# Tuning an antibody against a fimbrial chaperone

The target is a fimbrial biogenesis chaperone from Enterobacteriaceae, possibly just one domain of it. The binder is an antibody Fv, with its heavy chain (HC) and light chain (LC) each numbered sequentially. Every structure and binding outcome here is a computer prediction rather than a measurement.

Target: RPTGLNMTLPEAVEKLHWQCHGNTLRAVNPTPLHISLTQLHINGQNVEADMVNPHGERTFTLSQQKVSHIDFNWVDDYGGTNAVNNVPISCY

Starting design: VH: EVQLVQSGAEVKKPGDSLKISCKGSGYTFTDSSIGWVRQKPGKGLEWMGIIVVDLSLTRYSPSSLGQVSISVDKSISTAYLQWSSLKASDTAMYYCARLGDPNPDATSSIYLEYWGQGTLVTVSS VL: QSVLTQPPSVSAAPGQKVTISCSGSNSNIGRHSVSWYQQLPETAPKLLIYENNKRASGIPDRFSGSKSGTSATLGITGLQTGDEADYYCGTLDYSSKSTVFGTGTKVTVL

The two are predicted to dock like this:
């Protein structure tokens, strides 16, 4: 996204948070920036990634095991990928 | 080990279409991104753009935007660079390269870790 | 277009040291890590240095990199005839949202 925003994409990714209920995992993006996720791994299993719209959310269907941590990459404005590992989550 | 094998040299005329390929092996193809670099005869390296393979998401350099198309076929671990209408100025060596793995301790770090052997494209009338 | 300036050539006798500068701006080197590539005659480029000063796998320690402000430097000690090549710096450029390379430096071993 062009200039005029005060928040950087790394800062937006830091505000991204995860919710898990049943077999549904939600990425919640409270920021005004698009966050493109890739290489989403849930208990080591690859899950098809997607973009999370500004002020929006995206759901992912889990293969059902109890999930305790996730790994993901996010795509920056240059097309590079940036790793975020061992993000703890709790599913209800 | 990681290898990127590109399609063979091409001799074309202005106005021809062309699609060149870059096949990755020795790693999980969707785990990384593929960049394209051009080198005109006697000149330096010029970035063309990148595809995030998992998302099929492209980013183009300003000079390449609208001039070429980058794509991927995940089922055969192959990235492509494509022209709808070649110009004589497209004569160059074209390299594909796999980006290095993301470093969780570094943000916005892009480097070209593995390179294909290059595809020479010659466009002349 | 390139926004990173390198000297066109440097030369030294075998065993000596050369340094190659790469000058940029706050939009590129000042914000982002620098990588260095070696291109031997008639071959594809090869990664030498990434993240400013880390050597790629298999690269001997006589190759070193550093960055200060908006400039980066590649150092080659113990110069050998096999080091005759073109060398390029590369980094991200915030203004163009793209990767940019340096203008290239030819190393000649006397």
């Amino acid at each position: 996204r062009p200039t005029g925003l005060n928040m950087t994409l790394p800062e937006a990714v830091e505000k991204l948070h995860w919710q898990c209920h049943g077999n549904t995992l939600r990425a919640v993006n409270p920021t005004p920036l698009h966050i493109s996720l890739t290489q989403l791994h849930i208990n080591g299993q690859n899950v098809e990634a997607d973009m999370v719209n500004p002020h929006g959310e995206r759901t992912f269907t889990l293969s059902q095991q109890k999930v305790s941590h996730i790994d993901f990459n996010w795509v920056d404005d240059y097309g590079g990928t940036n790793a975020v590992n061992n993000v703890p989550i709790s599913c209800y | 080990e990681v290898q990127l094998v590109q399609s063979g040299a091409e001799v074309k005329k202005p106005g021809d279409s062309l699609k060149i390929s870059c096949k990755g092996s020795g790693y999980t193809f969707t785990d990384s991104s593929i960049g394209w670099v051009r080198q005109k005869p006697g000149k330096g390296l010029e970035w063309m753009g990148i595809i995030v393979v998992d998302l099929s998401l492209t980013r183009y350099s300003p000079s390449s935007l609208g001039q070429v198309s980058i794509s991927v076929d995940k089922s055969i671990s192959t990235a492509y660079l494509q022209w709808s209408s070649l110009k004589a100025s497209d004569t160059a060596m074209y390299y594909c390269a796999r980006l290095g793995d993301p470093n969780p301790d570094a943000t916005s770090s892009i480097y070209l870790e593995y390179w294909g052997q290059g595809t020479l494209v010659t466009v002349s009338s | 277009q390139s926004v990173l300036t390198q000297p066109p050539s440097v030369s030294a006798a075998p065993g000596q040291k050369v340094t190659i500068s790469c000058s940029g701006s706050n939009s590129n080197i000042g914000r982002h890590s620098v990588s260095w590539y070696q291109q031997l005659p008639e071959t594809a480029p090869k990664l030498l240095i990434y993240e400013n000063n880390k050597r790629a796998s298999g690269i001997p320690d006589r190759f070193s990199g550093s960055k200060s402000g908006t400039s980066a430097t590649l150092g080659i000690t113990g110069l050998q005839t096999g080091d005759e090549a073109d060398y390029y710096c590369g980094t991200l450029d915030y203004s163009s949202k793209s990767t940019v390379f340096g203008t290239g430096t030819k190393v000649t071993v006397l």

The starting design, our first baseline, sits over two target strands joined by a short loop, D77 and Y78. Target Y78 is surrounded by HC R59, HC I110, LC L92 and LC H32, and D77 forms a salt bridge with LC K97. CDR-H2 covers target T38, V75 and G79, CDR-H3 runs along G80 to A83, and CDR-H1 reaches Q39. Residues without a chain label belong to the target.

## LC L92F

Predicted binding after LC L92F is far worse than that of the baseline. The leucine, in CDR-L3, packs against Y78, while the variant has no reliable pose. A larger, rigid ring probably crowds the space around this tyrosine.

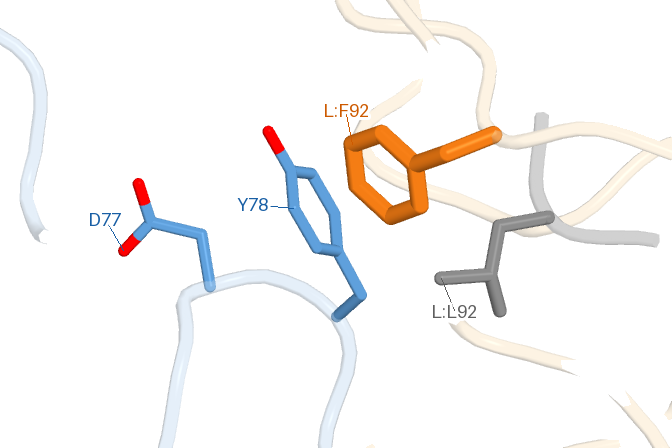
LC L92F beside target D77 and Y78, with the old side chain gray, the new one orange and target residues blue. Dashes in these pictures mark polar contacts in a single prediction; the description keeps to bonds found in a majority of the models.

## HC D54I + HC P102V + LC Y94K

The computed binding call for this variant is essentially no change. HC I54 still packs on T38 but cannot hydrogen-bond to it as aspartate does. HC V102 covers T81 to A83 like the proline, and LC 94 stays peripheral. HC P104 leaves A83, while HC S108 gains a hydrogen bond to D76, so losses and gains may cancel.

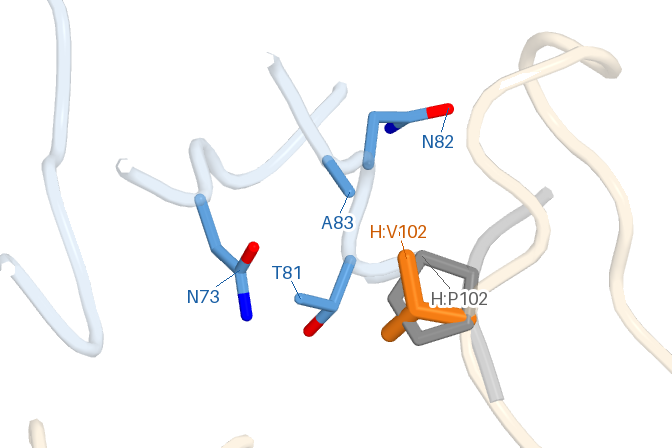
HC P102V with target N73, T81, N82 and A83.

## HC D31K + HC V52P + HC T107V

The predicted outcome here is little change in affinity. HC 31 still rests against Q39 despite its reversed charge, and HC P52 keeps the valine's contacts with V75 and G79. HC V107 reaches P10 and W74, and hydrogen bonds form to D76 and the G79 backbone, but HC R59 leaves Y78. Added contacts need not mean a better design.

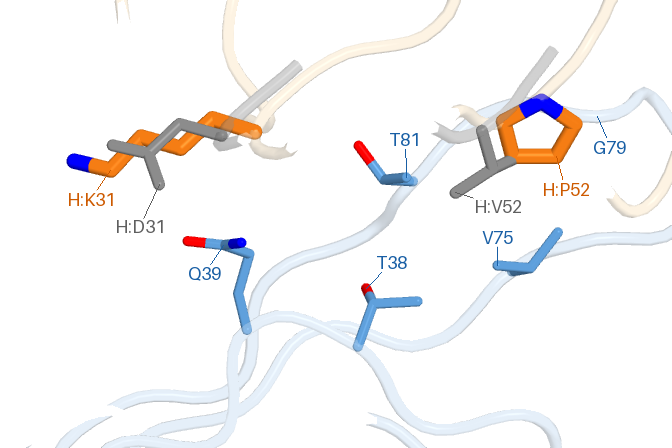
HC V52P and HC D31K with target T38, Q39, V75, G79 and T81.

## HC I50T + HC L57I + LC S98W

According to the prediction, this variant binds worse than the baseline, and its pose is uncertain. In the baseline, HC I50 lies on G79, HC L57 lies on V75, and LC S98 grazes Y78. Added polarity over the glycine, altered branching or tryptophan's bulk could each be responsible.

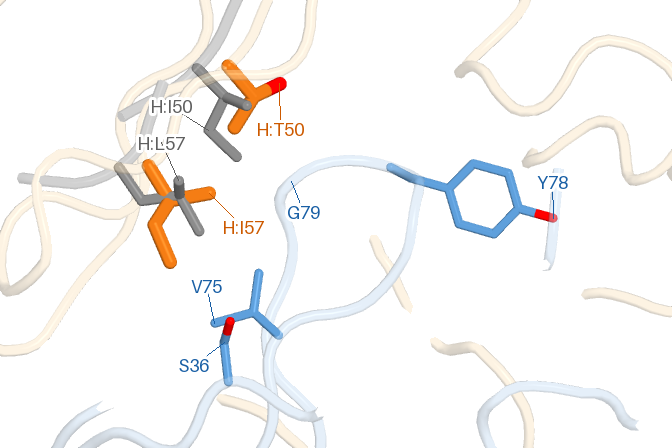
HC I50T and HC L57I with target S36, V75, Y78 and G79.

## HC T30Y + HC V52Y + HC P102N

Modelled binding after these changes is weaker than the baseline's, with no dependable pose. They affect the backbone hydrogen bond partner of Q39, the valine over V75 and G79, and the proline along T81 to A83. Tyrosine may be too large for HC 52, though nothing isolates that change.

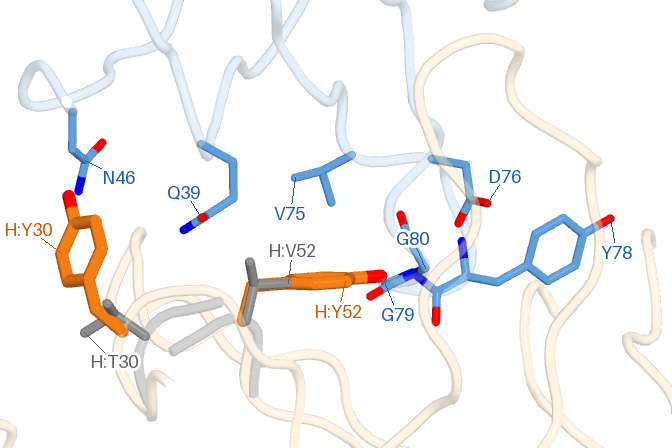
HC V52Y and HC T30Y, laid onto the earlier design's pose, near target Q39, V75, Y78 and G79.

## HC D31K + HC V52I + HC T107G

The computed call is roughly no change. HC I52 keeps V75 and G79 and extends to T81, HC K31 stays on Q39, and HC G107 remains marginal to N82. The HC S108 bond to D76 appears again. Valine, proline and isoleucine all seem to fit HC 52, suggesting a place for compact nonpolar side chains.

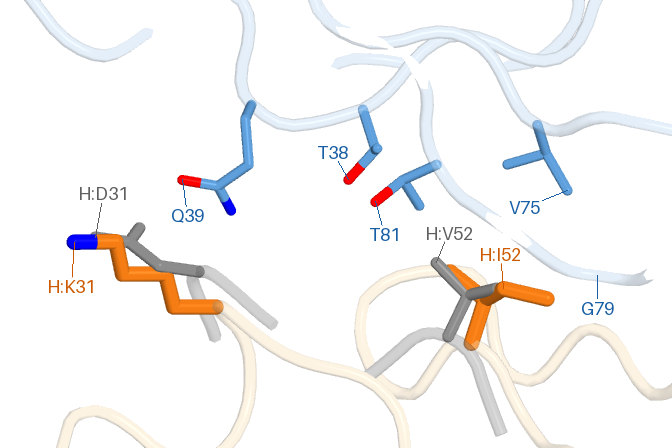
HC V52I and HC D31K with target T38, Q39, V75, G79 and T81.

## HC D54Y + LC H32F + LC K97M

Predicted affinity stays about level. Each change trades a polar interaction for packing: HC Y54 on T38, LC F32 on Y78, and LC M97 on D77 and Y78. HC S33 gains a bond to the G79 backbone, while HC L57 and HC R59 lose their contacts. The original hydrogen bonds and salt bridge appear replaceable, at least in this combination.

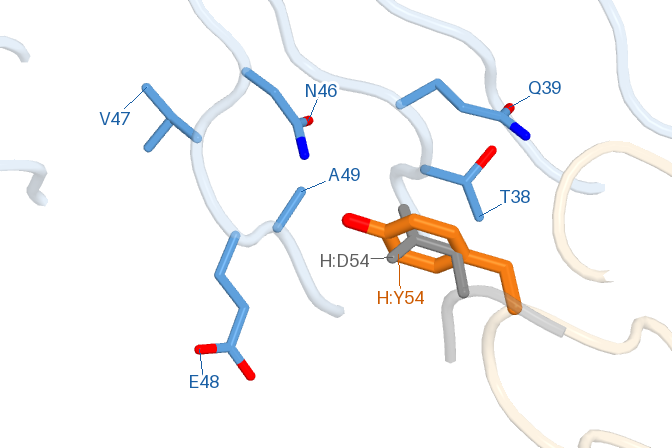
HC D54Y with target T38, Q39 and N46 to A49.

## HC I50V + HC A106G + LC D93E

The model predicts that this variant binds better than the baseline. The smaller HC V50 still covers G79, while HC G106 and LC E93 make only glancing contact. HC N103 now forms backbone-to-backbone hydrogen bonds with T81 and A83, and HC P102 reaches N73, although HC D31 and HC P104 lose their packing.

Less bulk at HC 50 or more flexibility at HC 106 may let CDR-H3 settle against the strand, but neither is tested alone. All three changes enter the baseline.

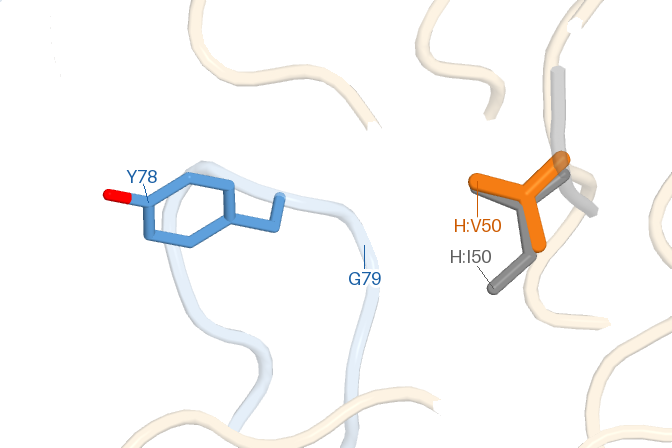
HC I50V with target Y78 and G79.

## HC L99G + HC N103Y + HC S108T

Predicted binding is far below that of the new baseline, and no pose can be trusted. In that baseline, HC L99 skims G79, HC N103 pairs with the strand, and HC S108 bonds to D76 and packs on Y78. Changing all three may unsettle the shape of CDR-H3.

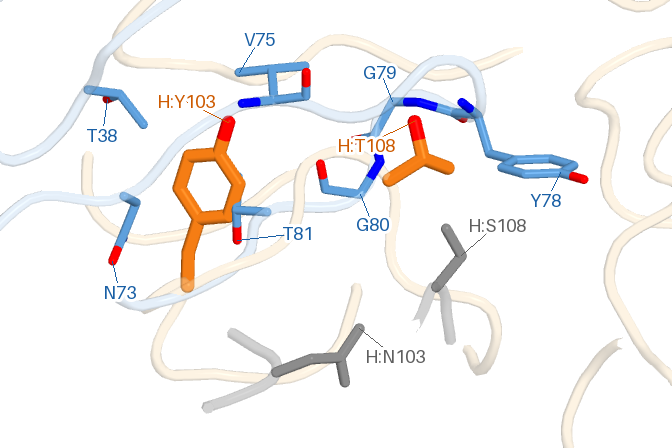
HC N103Y and HC S108T, laid onto the earlier design's pose, near target N73, V75 and Y78 to T81.

## LC S98D

The computed call for LC S98D is a large loss. Like serine, aspartate only brushes Y78, and HC R59 loses its packing on that ring. These contacts hardly explain so large an effect. The negative charge may be unwelcome near D76 and D77, or may draw the arginine away. Tryptophan here also belonged to a losing variant, so the position may prefer something small and neutral.

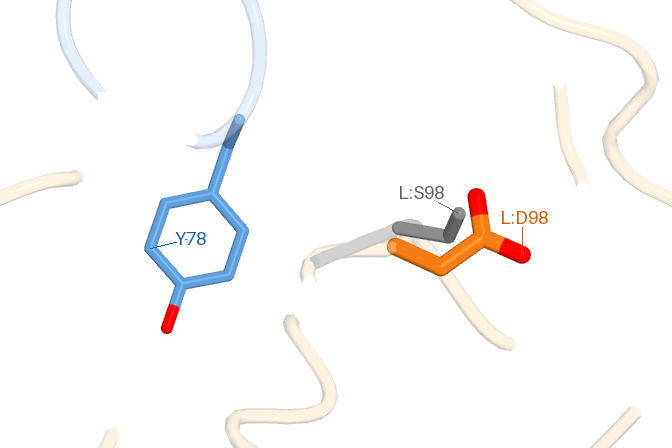
LC S98D beside target Y78.

## HC N103Q + HC P104T + HC T107S

The predicted outcome is a gain of affinity. HC Q103 preserves the backbone pairing with T81 and A83. HC 104 and HC 107, previously marginal, now hydrogen-bond to N82 through their backbones, as do HC D105 and HC G106. HC D31 returns to Q39, and HC P102 leaves N73.

Replacing proline frees a backbone NH and relaxes the loop, which may help it wrap around N82. The credit belongs to the set, and all three changes are carried forward.

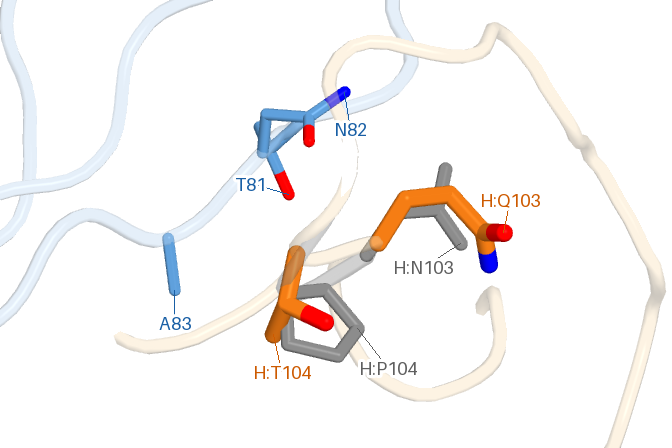
HC N103Q and HC P104T with target T81, N82 and A83.

## HC L99Y

According to the prediction, HC L99Y binds far worse than the baseline. Leucine lightly touches G79 and G80, whereas tyrosine grazes Y78. HC Q103 loses its backbone bond to T81, and packing on V75 and Q39 goes too, despite new contacts with N73 and the G79 and T81 backbones. Since glycine here also featured in a large loss, leucine may be the right size to support CDR-H3.

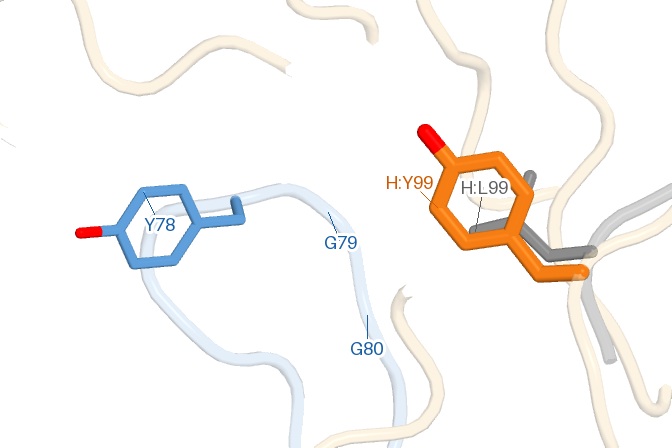
HC L99Y with target Y78, G79 and G80.

## HC L55A

Modelled binding after HC L55A is better than that of the baseline. Alanine gives up most of leucine's packing on T38, but HC V52 gains T81 and HC R59 gains G79. Contacts with Q39 and A83 drop away at HC D31 and HC P102, as does the HC T104 bond to N82. Trimming this side chain plausibly lets CDR-H2 seat more closely. The change joins the baseline.

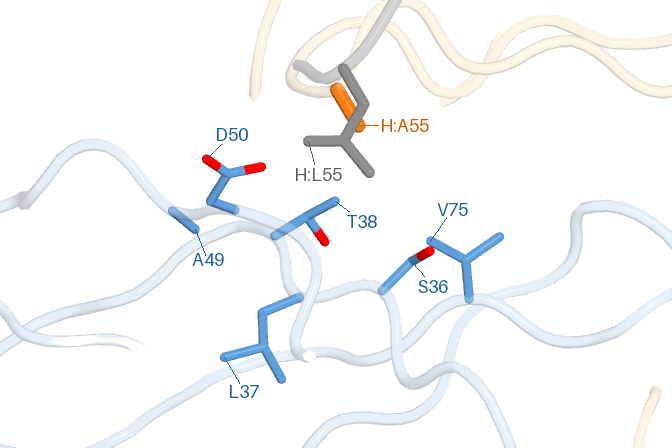
HC L55A with target S36, L37, T38, A49, D50 and V75.

## HC V50I + HC D54Y + HC L99W

The computed call is a large loss, with no credible pose. HC I50 restores the starting residue over G79, and HC Y54 removes an aspartate that now hydrogen-bonds to Q39. Both were tolerated in earlier settings. Tryptophan at HC 99 is therefore the leading suspect, consistent with the result for tyrosine there, though it is not isolated.

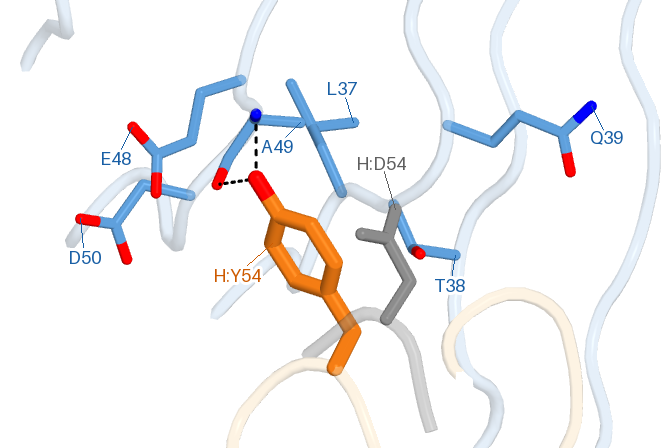
HC D54Y with target L37, T38, Q39, E48, A49 and D50.

## HC T30Q + HC V50Q + LC K97L

The prediction is a large drop in affinity, again without a settled pose. In the baseline, HC T30 bonds to Q39 through its backbone, HC V50 covers G79, and LC K97 packs on D77 and Y78. Glutamine may be too polar for HC 50, echoing threonine, but both came with other changes.

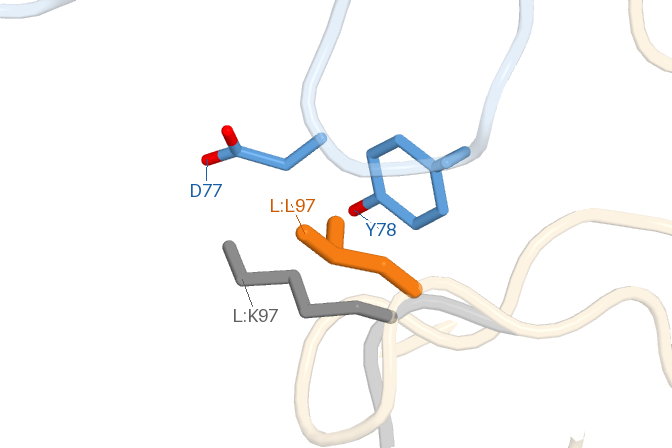
LC K97L, laid onto the earlier design's pose, beside target D77 and Y78.

## The resulting design

The best design is the baseline reached with HC L55A. It carries HC I50V + HC L55A + HC N103Q + HC P104T + HC A106G + HC T107S + LC D93E. It is predicted to bind far better than the start, with a confidently modelled interface.

Final design: VH: EVQLVQSGAEVKKPGDSLKISCKGSGYTFTDSSIGWVRQKPGKGLEWMGVIVVDASLTRYSPSSLGQVSISVDKSISTAYLQWSSLKASDTAMYYCARLGDPQTDGSSSIYLEYWGQGTLVTVSS VL: QSVLTQPPSVSAAPGQKVTISCSGSNSNIGRHSVSWYQQLPETAPKLLIYENNKRASGIPDRFSGSKSGTSATLGITGLQTGDEADYYCGTLEYSSKSTVFGTGTKVTVL

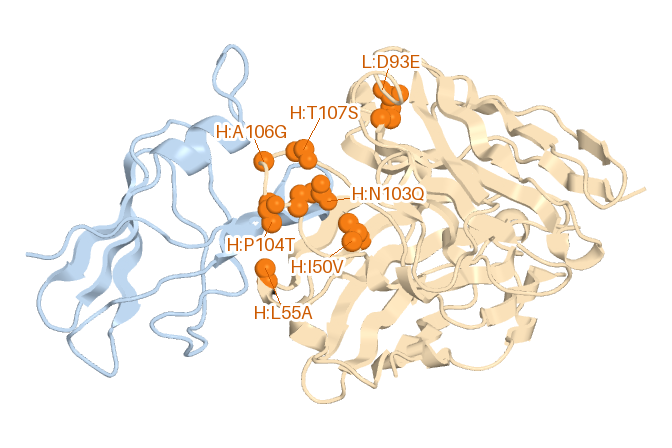
The final complex, with the target pale blue, the binder pale orange and side chains that differ from the start as orange spheres.

## What this target wants

The predictions favor a close fit around Y78, supplied by LC L92, LC H32, LC K97, HC I110 and HC R59. The arginine also bonds to the D76 and D77 backbone, while the small hydroxyl side chain of HC S108 reaches D76.

Over V75, G79 and T81, they favor modest nonpolar side chains at HC 50, 52 and 57. Near T38, alanine is preferred to leucine at HC 55, and HC D54 and HC T30 hydrogen-bond to Q39.

Along T81 to A83, they favor a CDR-H3 that offers its backbone: HC Q103 pairs with the strand, and the small HC G106 and HC S107 bond to N82, with HC P102 packed alongside.

The clearest things to avoid are phenylalanine at LC 92, tyrosine at HC 99 and aspartate at LC 98, each predicted to be very costly alone. Other replacements of HC L99, polar residues at HC 50 and a large ring at HC 52 also look risky, though that evidence comes only from combined changes.